The target was the putative bacterial phosphinothricin acetyltransferase YwnH: MYIRDAQITDLTAIVQIYNSTISDRMATADTTPVTVESRLPWLQNRDFRYRPVWVMETTEKETVGWLSFNHFYGRPAYHHTAEISIYVAENYRRCGIGSQFLEKAIADCPQLEIKILLGFIFAHNQPSLILFKNYGFQSWGLLPQVAELDNQEKDLEILGLKIK

The starting binder was a nanobody: QVQLQESGGGLVQPGGSLRLSCAASGSPVSNLYLGWYRQAPGKQREQVATINAKGGINYADSVKGRFTISRDNAKNTVYLQMNSLKPEDTAVYYCNAIEYSKGGVAYTSWGQGTQVTVSS

Structure prediction before any mutation:
Amino acid sequence: MYIRDAQITDLTAIVQIYNSTISDRMATADTTPVTVESRLPWLQNRDFRYRPVWVMETTEKETVGWLSFNHFYGRPAYHHTAEISIYVAENYRRCGIGSQFLEKAIADCPQLEIKILLGFIFAHNQPSLILFKNYGFQSWGLLPQVAELDNQEKDLEILGLKIK
Amino acid sequence: QVQLQESGGGLVQPGGSLRLSCAASGSPVSNLYLGWYRQAPGKQREQVATINAKGGINYADSVKGRFTISRDNAKNTVYLQMNSLKPEDTAVYYCNAIEYSKGGVAYTSWGQGTQVTVSS
Repeated sequence: MYIRDAQITDLTAIVQIYNSTISDRMATADTTPVTVESRLPWLQNRDFRYRPVWVMETTEKETVGWLSFNHFYGRPAYHHTAEISIYVAENYRRCGIGSQFLEKAIADCPQLEIKILLGFIFAHNQPSLILFKNYGFQSWGLLPQVAELDNQEKDLEILGLKIK
Repeated sequence: QVQLQESGGGLVQPGGSLRLSCAASGSPVSNLYLGWYRQAPGKQREQVATINAKGGINYADSVKGRFTISRDNAKNTVYLQMNSLKPEDTAVYYCNAIEYSKGGVAYTSWGQGTQVTVSS
């Protein structure tokens, strides 16, 4: 498996992986599936020099995960701060894909001109919290009860890592 | 700040071997998250092998069974032993180090790279 920049031809797999996480209520705040059409501008309008989307590809050319670098809040003072989101296909969880994504993301931050990484992770998503904390992320905040999933209020944890 | 210097690249025939070295200074390699990456012309930089501070190792599928990452704490050096080299292994190879500090900081360092060319 190896990590590369996403291309438009990856959108179907990206959307399929993303939508597969909706029913488990662990990773995404979306409650209904998104479409390839709705995600086309999200990929096309992106400056891959600084805020790429990456895919994990097998030797058989199967896309099994993706990571996005997103701007934080979109204001000039936050220019060097990025939020990262990681999604792994259900059949490939527990294969070290999340770890490989985080290793490369941290290593590449200077090249991407990123000085701070953020993870916005539901507090009940213990596997993701553990993964990020294993790579030096710390809890910088908790937003109590800001999400509602299936009539239950959920907390959002903000994990942060400074890159020097 | 950790400083890294790669060496050991060169021209080799298919099926041949090379050993890359990355000498570190500024911190013991036993405390570092270390990796070898490579970049071929016109391609993105890819992860080849990593070794964490606890000795956990990962390899890219394309190099498993052919490449071995190791470190020598006494020489403060990390190695990449490359066997059964293929033309597809032609790239500039980079050493990377990450030192995690208390307080949520990751210090990153990259070497300047060493060229490996596998001629047909």

Residues are numbered sequentially along each chain, without an antibody numbering scheme. All structures and binding effects described here were computed rather than measured.

The site comprised a target helix bearing Glu103, Ile106 and Ala107, the nearby Tyr135, and a terminal strand running from Leu161 to Lys164. The binder's CDR3 paired with this strand through backbone hydrogen bonds, while its framework reached the helix and the target's N-terminus. Each step modified the best design so far, called the baseline.

## Step 1: Y33H/G104H

Binder Tyr33, in CDR1, hydrogen-bonded to target Glu103 and rested against it and Tyr135. Binder Gly104, in CDR3, shared a backbone hydrogen bond with target Lys162. With Y33H/G104H, the predicted grip loosened greatly. No reliable pose emerged, and neither replacement could be singled out.

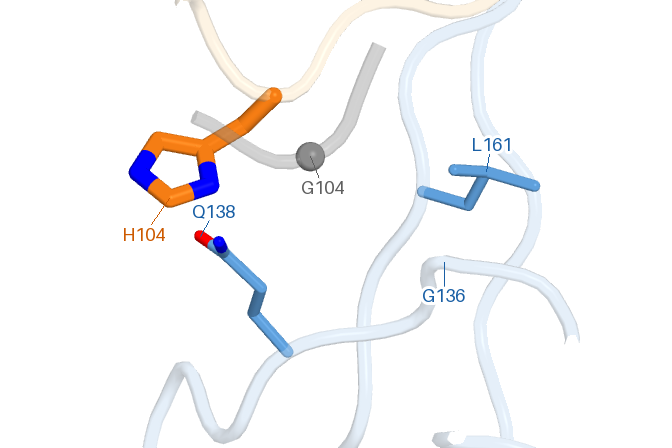
G104H overlaid on the baseline pose near target Gly136, Gln138 and Leu161, with the old side chain gray, the new orange and target residues blue. Dashes in these pictures mark polar contacts in a single prediction; only those that persist from model to model count as bonds in the text.

## Step 2: G104T

G104T alone was modeled at the glycine bonded to target Lys162, and it appeared to impair binding severely. The binder could not be placed confidently. A branched side chain may have crowded the turn or restricted a backbone shape accessible to glycine.

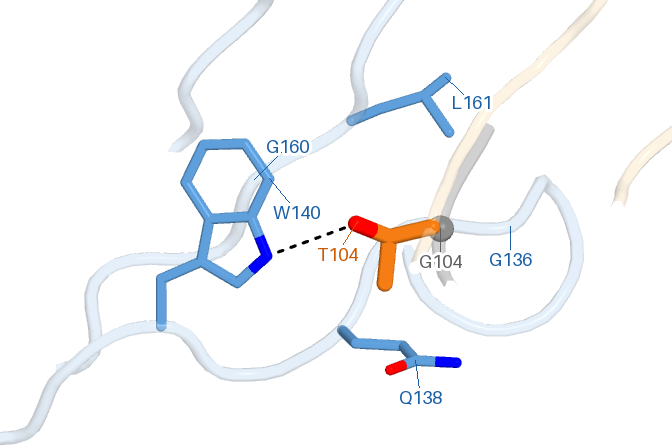
G104T near target Gly136, Gln138, Trp140 and Leu161.

## Step 3: T108L

Binder Thr108, in CDR3, made a backbone hydrogen bond with target Lys164. After T108L, the complex was predicted to form more readily, and this became the baseline. Leucine kept the bond and settled against target Ala107, Pro110 and Ile163, a nonpolar patch that probably suited it better than a hydroxyl. Binder Asn52 and Gly104 gained hydrogen bonds to target Glu103 and Gly136, respectively, although binder Gln44 released target Asp5.

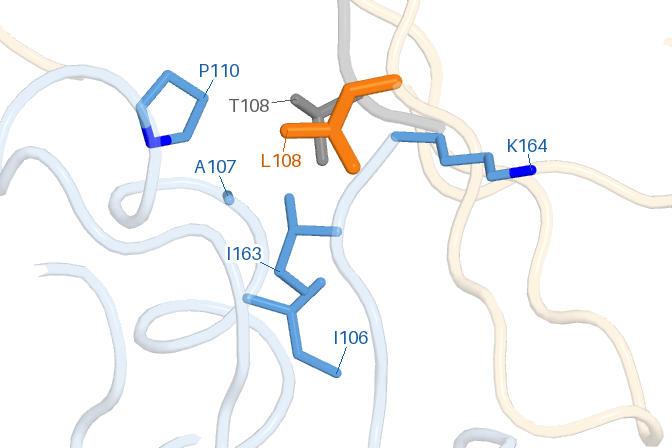
T108L among target Ala107, Pro110, Ile163 and Lys164.

## Step 4: I98S/Y100D/S101Q

In CDR3, Ile98 lay against target Ile106 and Ala107, Tyr100 covered target Ile106 and Tyr135, and Ser101 grazed target Gly136. I98S/Y100D/S101Q sharply loosened the predicted grip and left no dependable pose. Exchanging two large hydrophobic groups for small polar ones plausibly stripped the cover from target Ile106, though no replacement was isolated.

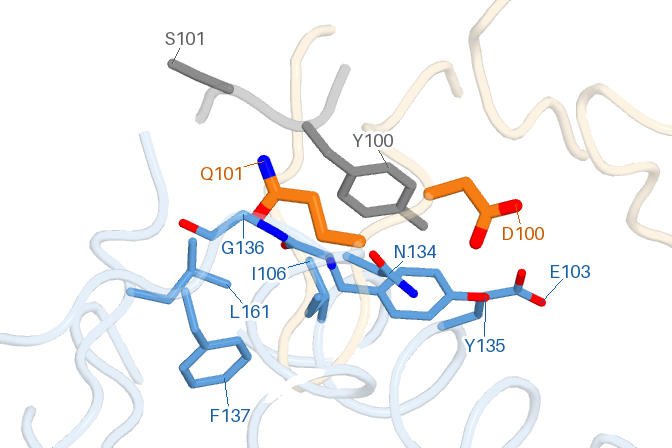
Y100D and S101Q overlaid on the baseline pose near target Ile106, Tyr135 and Gly136.

## Step 5: G104S

Binder Gly104 now made backbone bonds with target Gly136 and Lys162. Modeling G104S suggested impaired binding. Serine retained both bonds, touched target Gln138 and Trp140, and hydrogen-bonded to the latter, so lost contacts did not explain the result. Together with the larger penalty for threonine, this suggested a backbone preference for glycine.

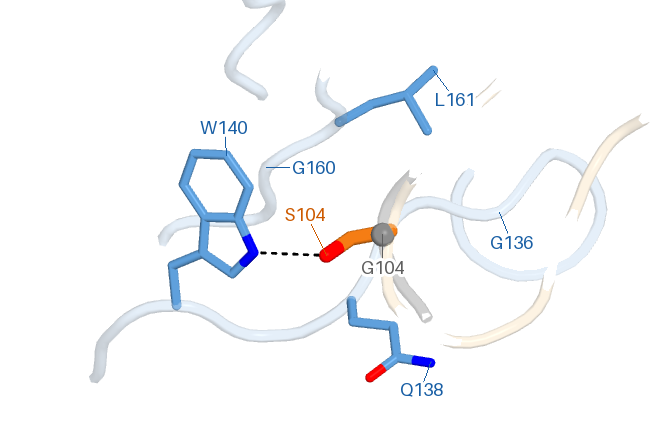
G104S near target Gly136, Gln138 and Trp140.

## Step 6: Y33L/G103S

Binder Tyr33 rested on target Glu103, and binder Gly103 skimmed target Gln138. With Y33L/G103S, the complex was expected to form less readily. Leucine contacted target Glu103 and Tyr135, while serine remained peripheral. The hydrogen bonds gained by binder Asn52 and Gly104 in step 3 disappeared, but others formed, leaving the cause unclear.

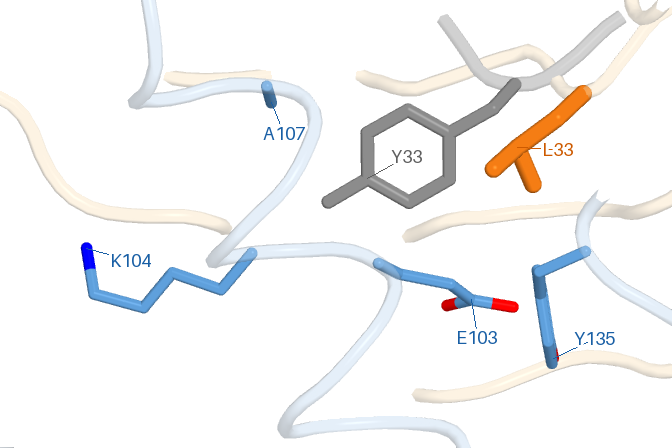
Y33L near target Glu103 and Tyr135.

## Step 7: G103R/Y107L/L108T

Binder Gly103 bordered target Gln138, Tyr107 leaned on target Lys164, and Leu108 occupied the nonpolar patch. G103R/Y107L/L108T loosened the predicted grip drastically, yielding no credible pose. Restoring threonine presumably surrendered the gain of step 3, but the starting binder had docked with it, implicating the other replacements as well.

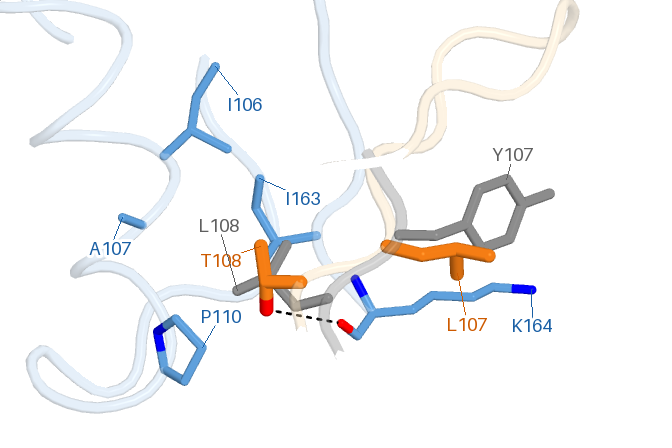
L108T and Y107L near target Ala107, Pro110, Ile163 and Lys164.

## Step 8: Y100F

Y100F removed the hydroxyl from the binder ring covering target Ile106 and Tyr135. In the model, it appeared to impair binding. Phenylalanine additionally reached target Gly136 and Leu161, but the pose shifted, separating binder Ile98 from target Ala107 and binder Asn52 from target Glu103. That rearrangement may have cost more than the added contacts supplied.

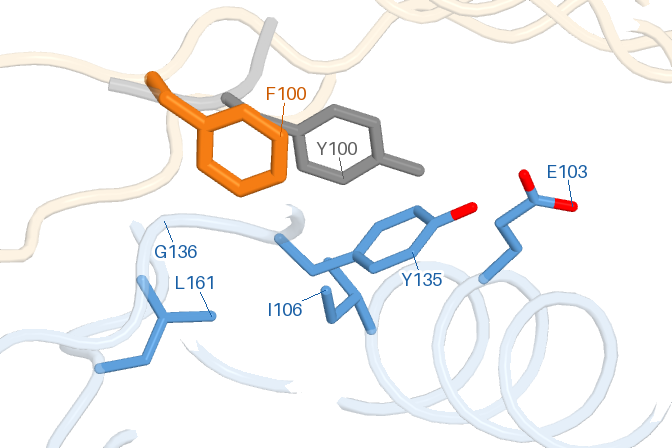
Y100F near target Ile106, Tyr135, Gly136 and Leu161.

## Step 9: Y33F/I98L/S101T

Binder Tyr33 touched target Glu103, Ile98 met target Ile106 and Ala107, and Ser101 brushed target Gly136. After Y33F/I98L/S101T, the complex was predicted to form less readily. Each new residue kept those partners, but binder Leu108 lost target Ile163. Altered side-chain shapes may have disturbed the neighboring fit.

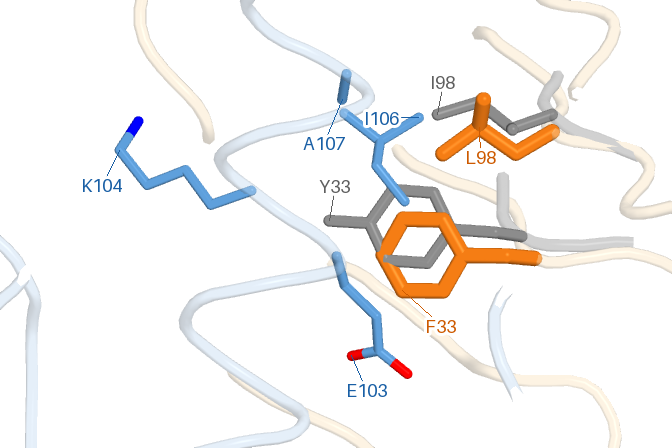
I98L and Y33F near target Glu103, Ile106 and Ala107.

## Step 10: Y33Q/G103S/A106S

Binder Tyr33 and Gly103 adjoined target Glu103 and Gln138, respectively. Binder Ala106 sat against target Leu161 and made backbone bonds with Lys162 and Lys164. Y33Q/G103S/A106S greatly weakened the computed grip, and the pose became uncertain. A hydroxyl beside target Leu161 could have been poorly accommodated, although the glutamine might also have contributed.

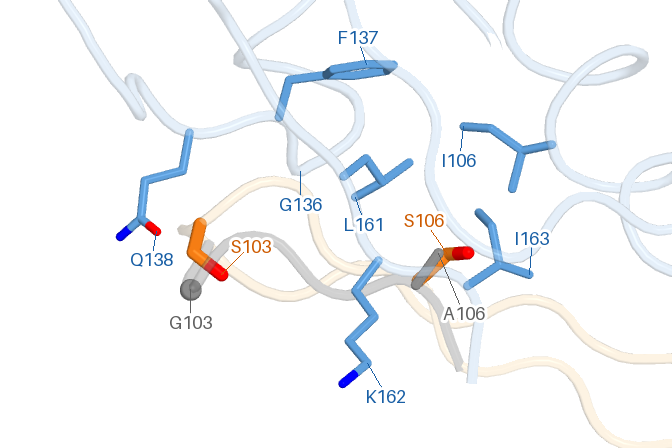
A106S and G103S overlaid on the baseline pose near target Gln138, Leu161 and Lys162.

## Step 11: Y100R/G103A/Y107F

Binder Tyr100 covered target Ile106 and Tyr135, Gly103 lay beside target Gln138, and Tyr107 contacted target Lys164. Y100R/G103A/Y107F was modeled and appeared to impair binding severely. No trustworthy pose resulted. As in step 4, a charge at binder position 100 probably suited the hydrophobic surface poorly, though other replacements accompanied it both times.

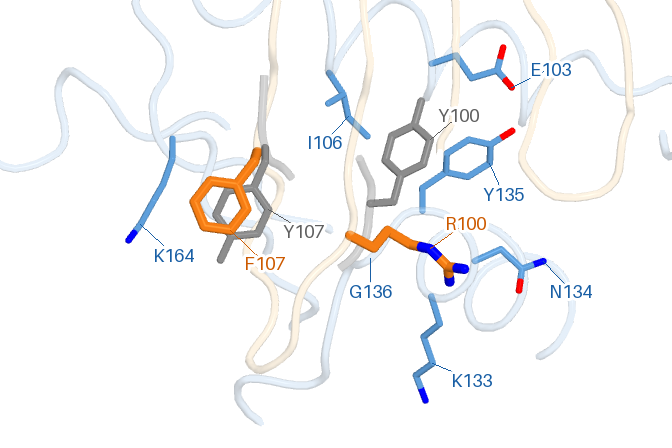
Y100R and Y107F near target Ile106, Tyr135 and Lys164.

## Step 12: Y100F/V105T

Binder Tyr100 rested on target Ile106 and Tyr135, and Val105 on target Lys164. With Y100F/V105T, the complex was expected to form less readily. Phenylalanine again extended to target Gly136 and Leu161, and threonine touched both Lys162 and Lys164. The pose shifted, with binder Tyr33 and Asn52 leaving target Glu103. The resemblance to step 8 suggested that threonine had not offset the effect of phenylalanine.

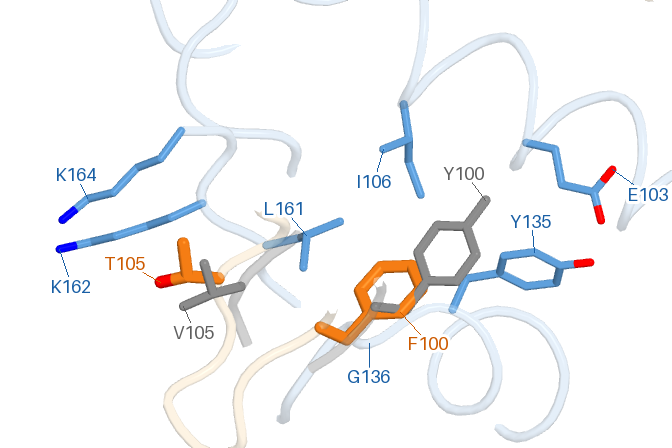
Y100F and V105T near target Ile106, Tyr135, Lys162 and Lys164.

## Step 13: G56E/G103S/L108V

Binder Gly56, in CDR2, had no stable partner, Gly103 grazed target Gln138, and Leu108 contacted target Ala107, Pro110 and Ile163. G56E/G103S/L108V tightened the predicted grip, and all three replacements entered the baseline. Valine kept the backbone bond to target Lys164 and exchanged Ile163 for Ile106, while binder Gln44 regained target Asp5. Glutamate and serine added no direct contacts. A compact hydrophobic group may have seated better against the helix, but its contribution was not isolated.

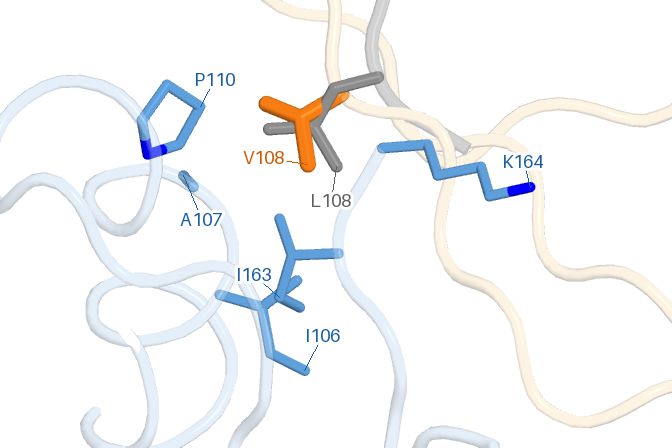
L108V among target Ile106, Ala107, Pro110 and Lys164.

## Step 14: Y33L/Y100F

Binder Tyr33 touched and hydrogen-bonded to target Glu103, while Tyr100 contacted target Ile106, Tyr135 and Gly136. Y33L/Y100F appeared in the model to enhance binding, and both replacements joined the baseline. Leucine lay against target Glu103 and Tyr135, phenylalanine covered Ile106 and Tyr135, and binder Thr50 gained a hydrogen bond to target Glu103. Each replacement had previously appeared in less favorable designs, so the benefit probably depended on their pairing around target Tyr135 or on the changes of step 13.

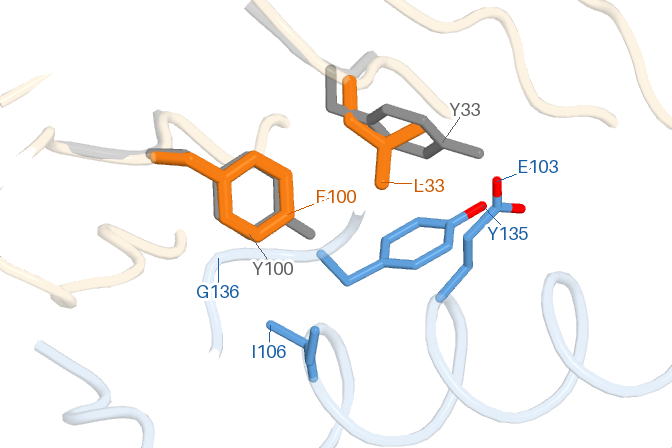
Y100F and Y33L near target Glu103, Ile106 and Tyr135.

## Step 15: V108W

Binder Val108 contacted target Ile106, Ala107 and Pro110 and bonded to the backbone of Lys164. After V108W, the complex was predicted to form far less readily. Tryptophan reached target Ile163 but lost Ile106 and the backbone bond. The pose shifted, breaking binder Arg45's bond to target Lys104 and bringing binder Glu56 near the like-charged target Glu103. The ring was probably too bulky for a patch that had accepted leucine and valine.

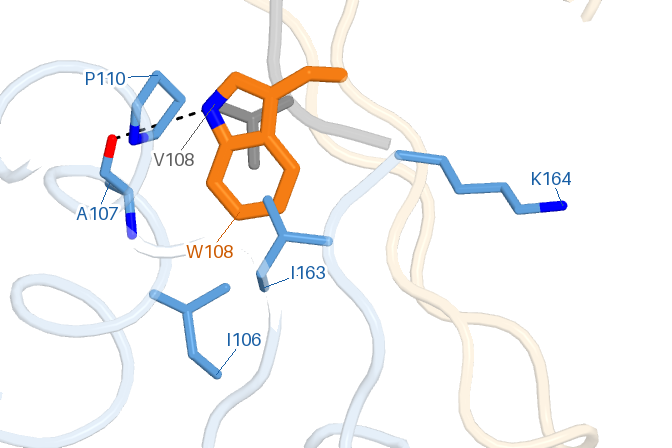
V108W near target Ala107, Pro110, Ile163 and Lys164.

## What the predictions favored

The best design came from step 14 and carried Y33L/G56E/Y100F/G103S/T108V: QVQLQESGGGLVQPGGSLRLSCAASGSPVSNLLLGWYRQAPGKQREQVATINAKGEINYADSVKGRFTISRDNAKNTVYLQMNSLKPEDTAVYYCNAIEFSKSGVAYVSWGQGTQVTVSS

Its interface was modeled with confidence, and its predicted binding far exceeded that of the starting nanobody.

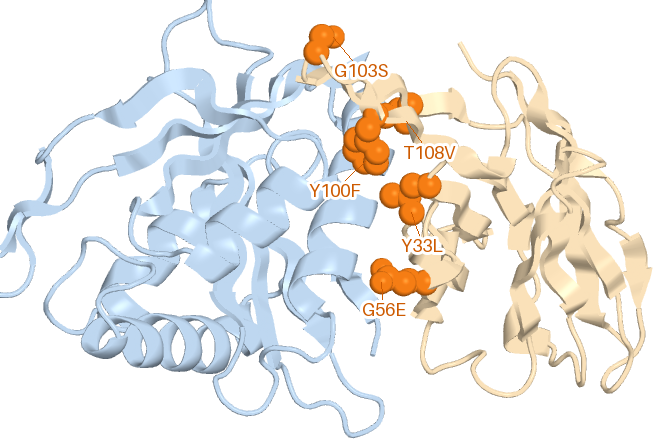
The final complex, with the target pale blue, the binder pale orange and side chains differing from the start as orange spheres.

The predictions favored a CDR3 paired with target Lys162 and Lys164 through binder Gly104, Ala106 and Val108, with Val105 and Tyr107 alongside. Glycine was preferred at binder position 104, and a medium-sized aliphatic residue at 108. Binder Ile98 and an uncharged aromatic ring at 100 covered target Ile106, with phenylalanine favored only in the later design containing Leu33. Around this core, binder Thr50 hydrogen-bonded to target Glu103, while the unvaried framework residues Gln44, Arg45 and Trp110 engaged target Asp5, Asp108 and Ala107, respectively.

The clearest replacements to avoid were a side chain at binder position 104 and a bulky ring at 108. Charge at 100 and polar residues at 98 or 106 were also disfavored, though only in combinations. Additional contacts did not reliably improve predicted binding, particularly when the pose shifted to make them.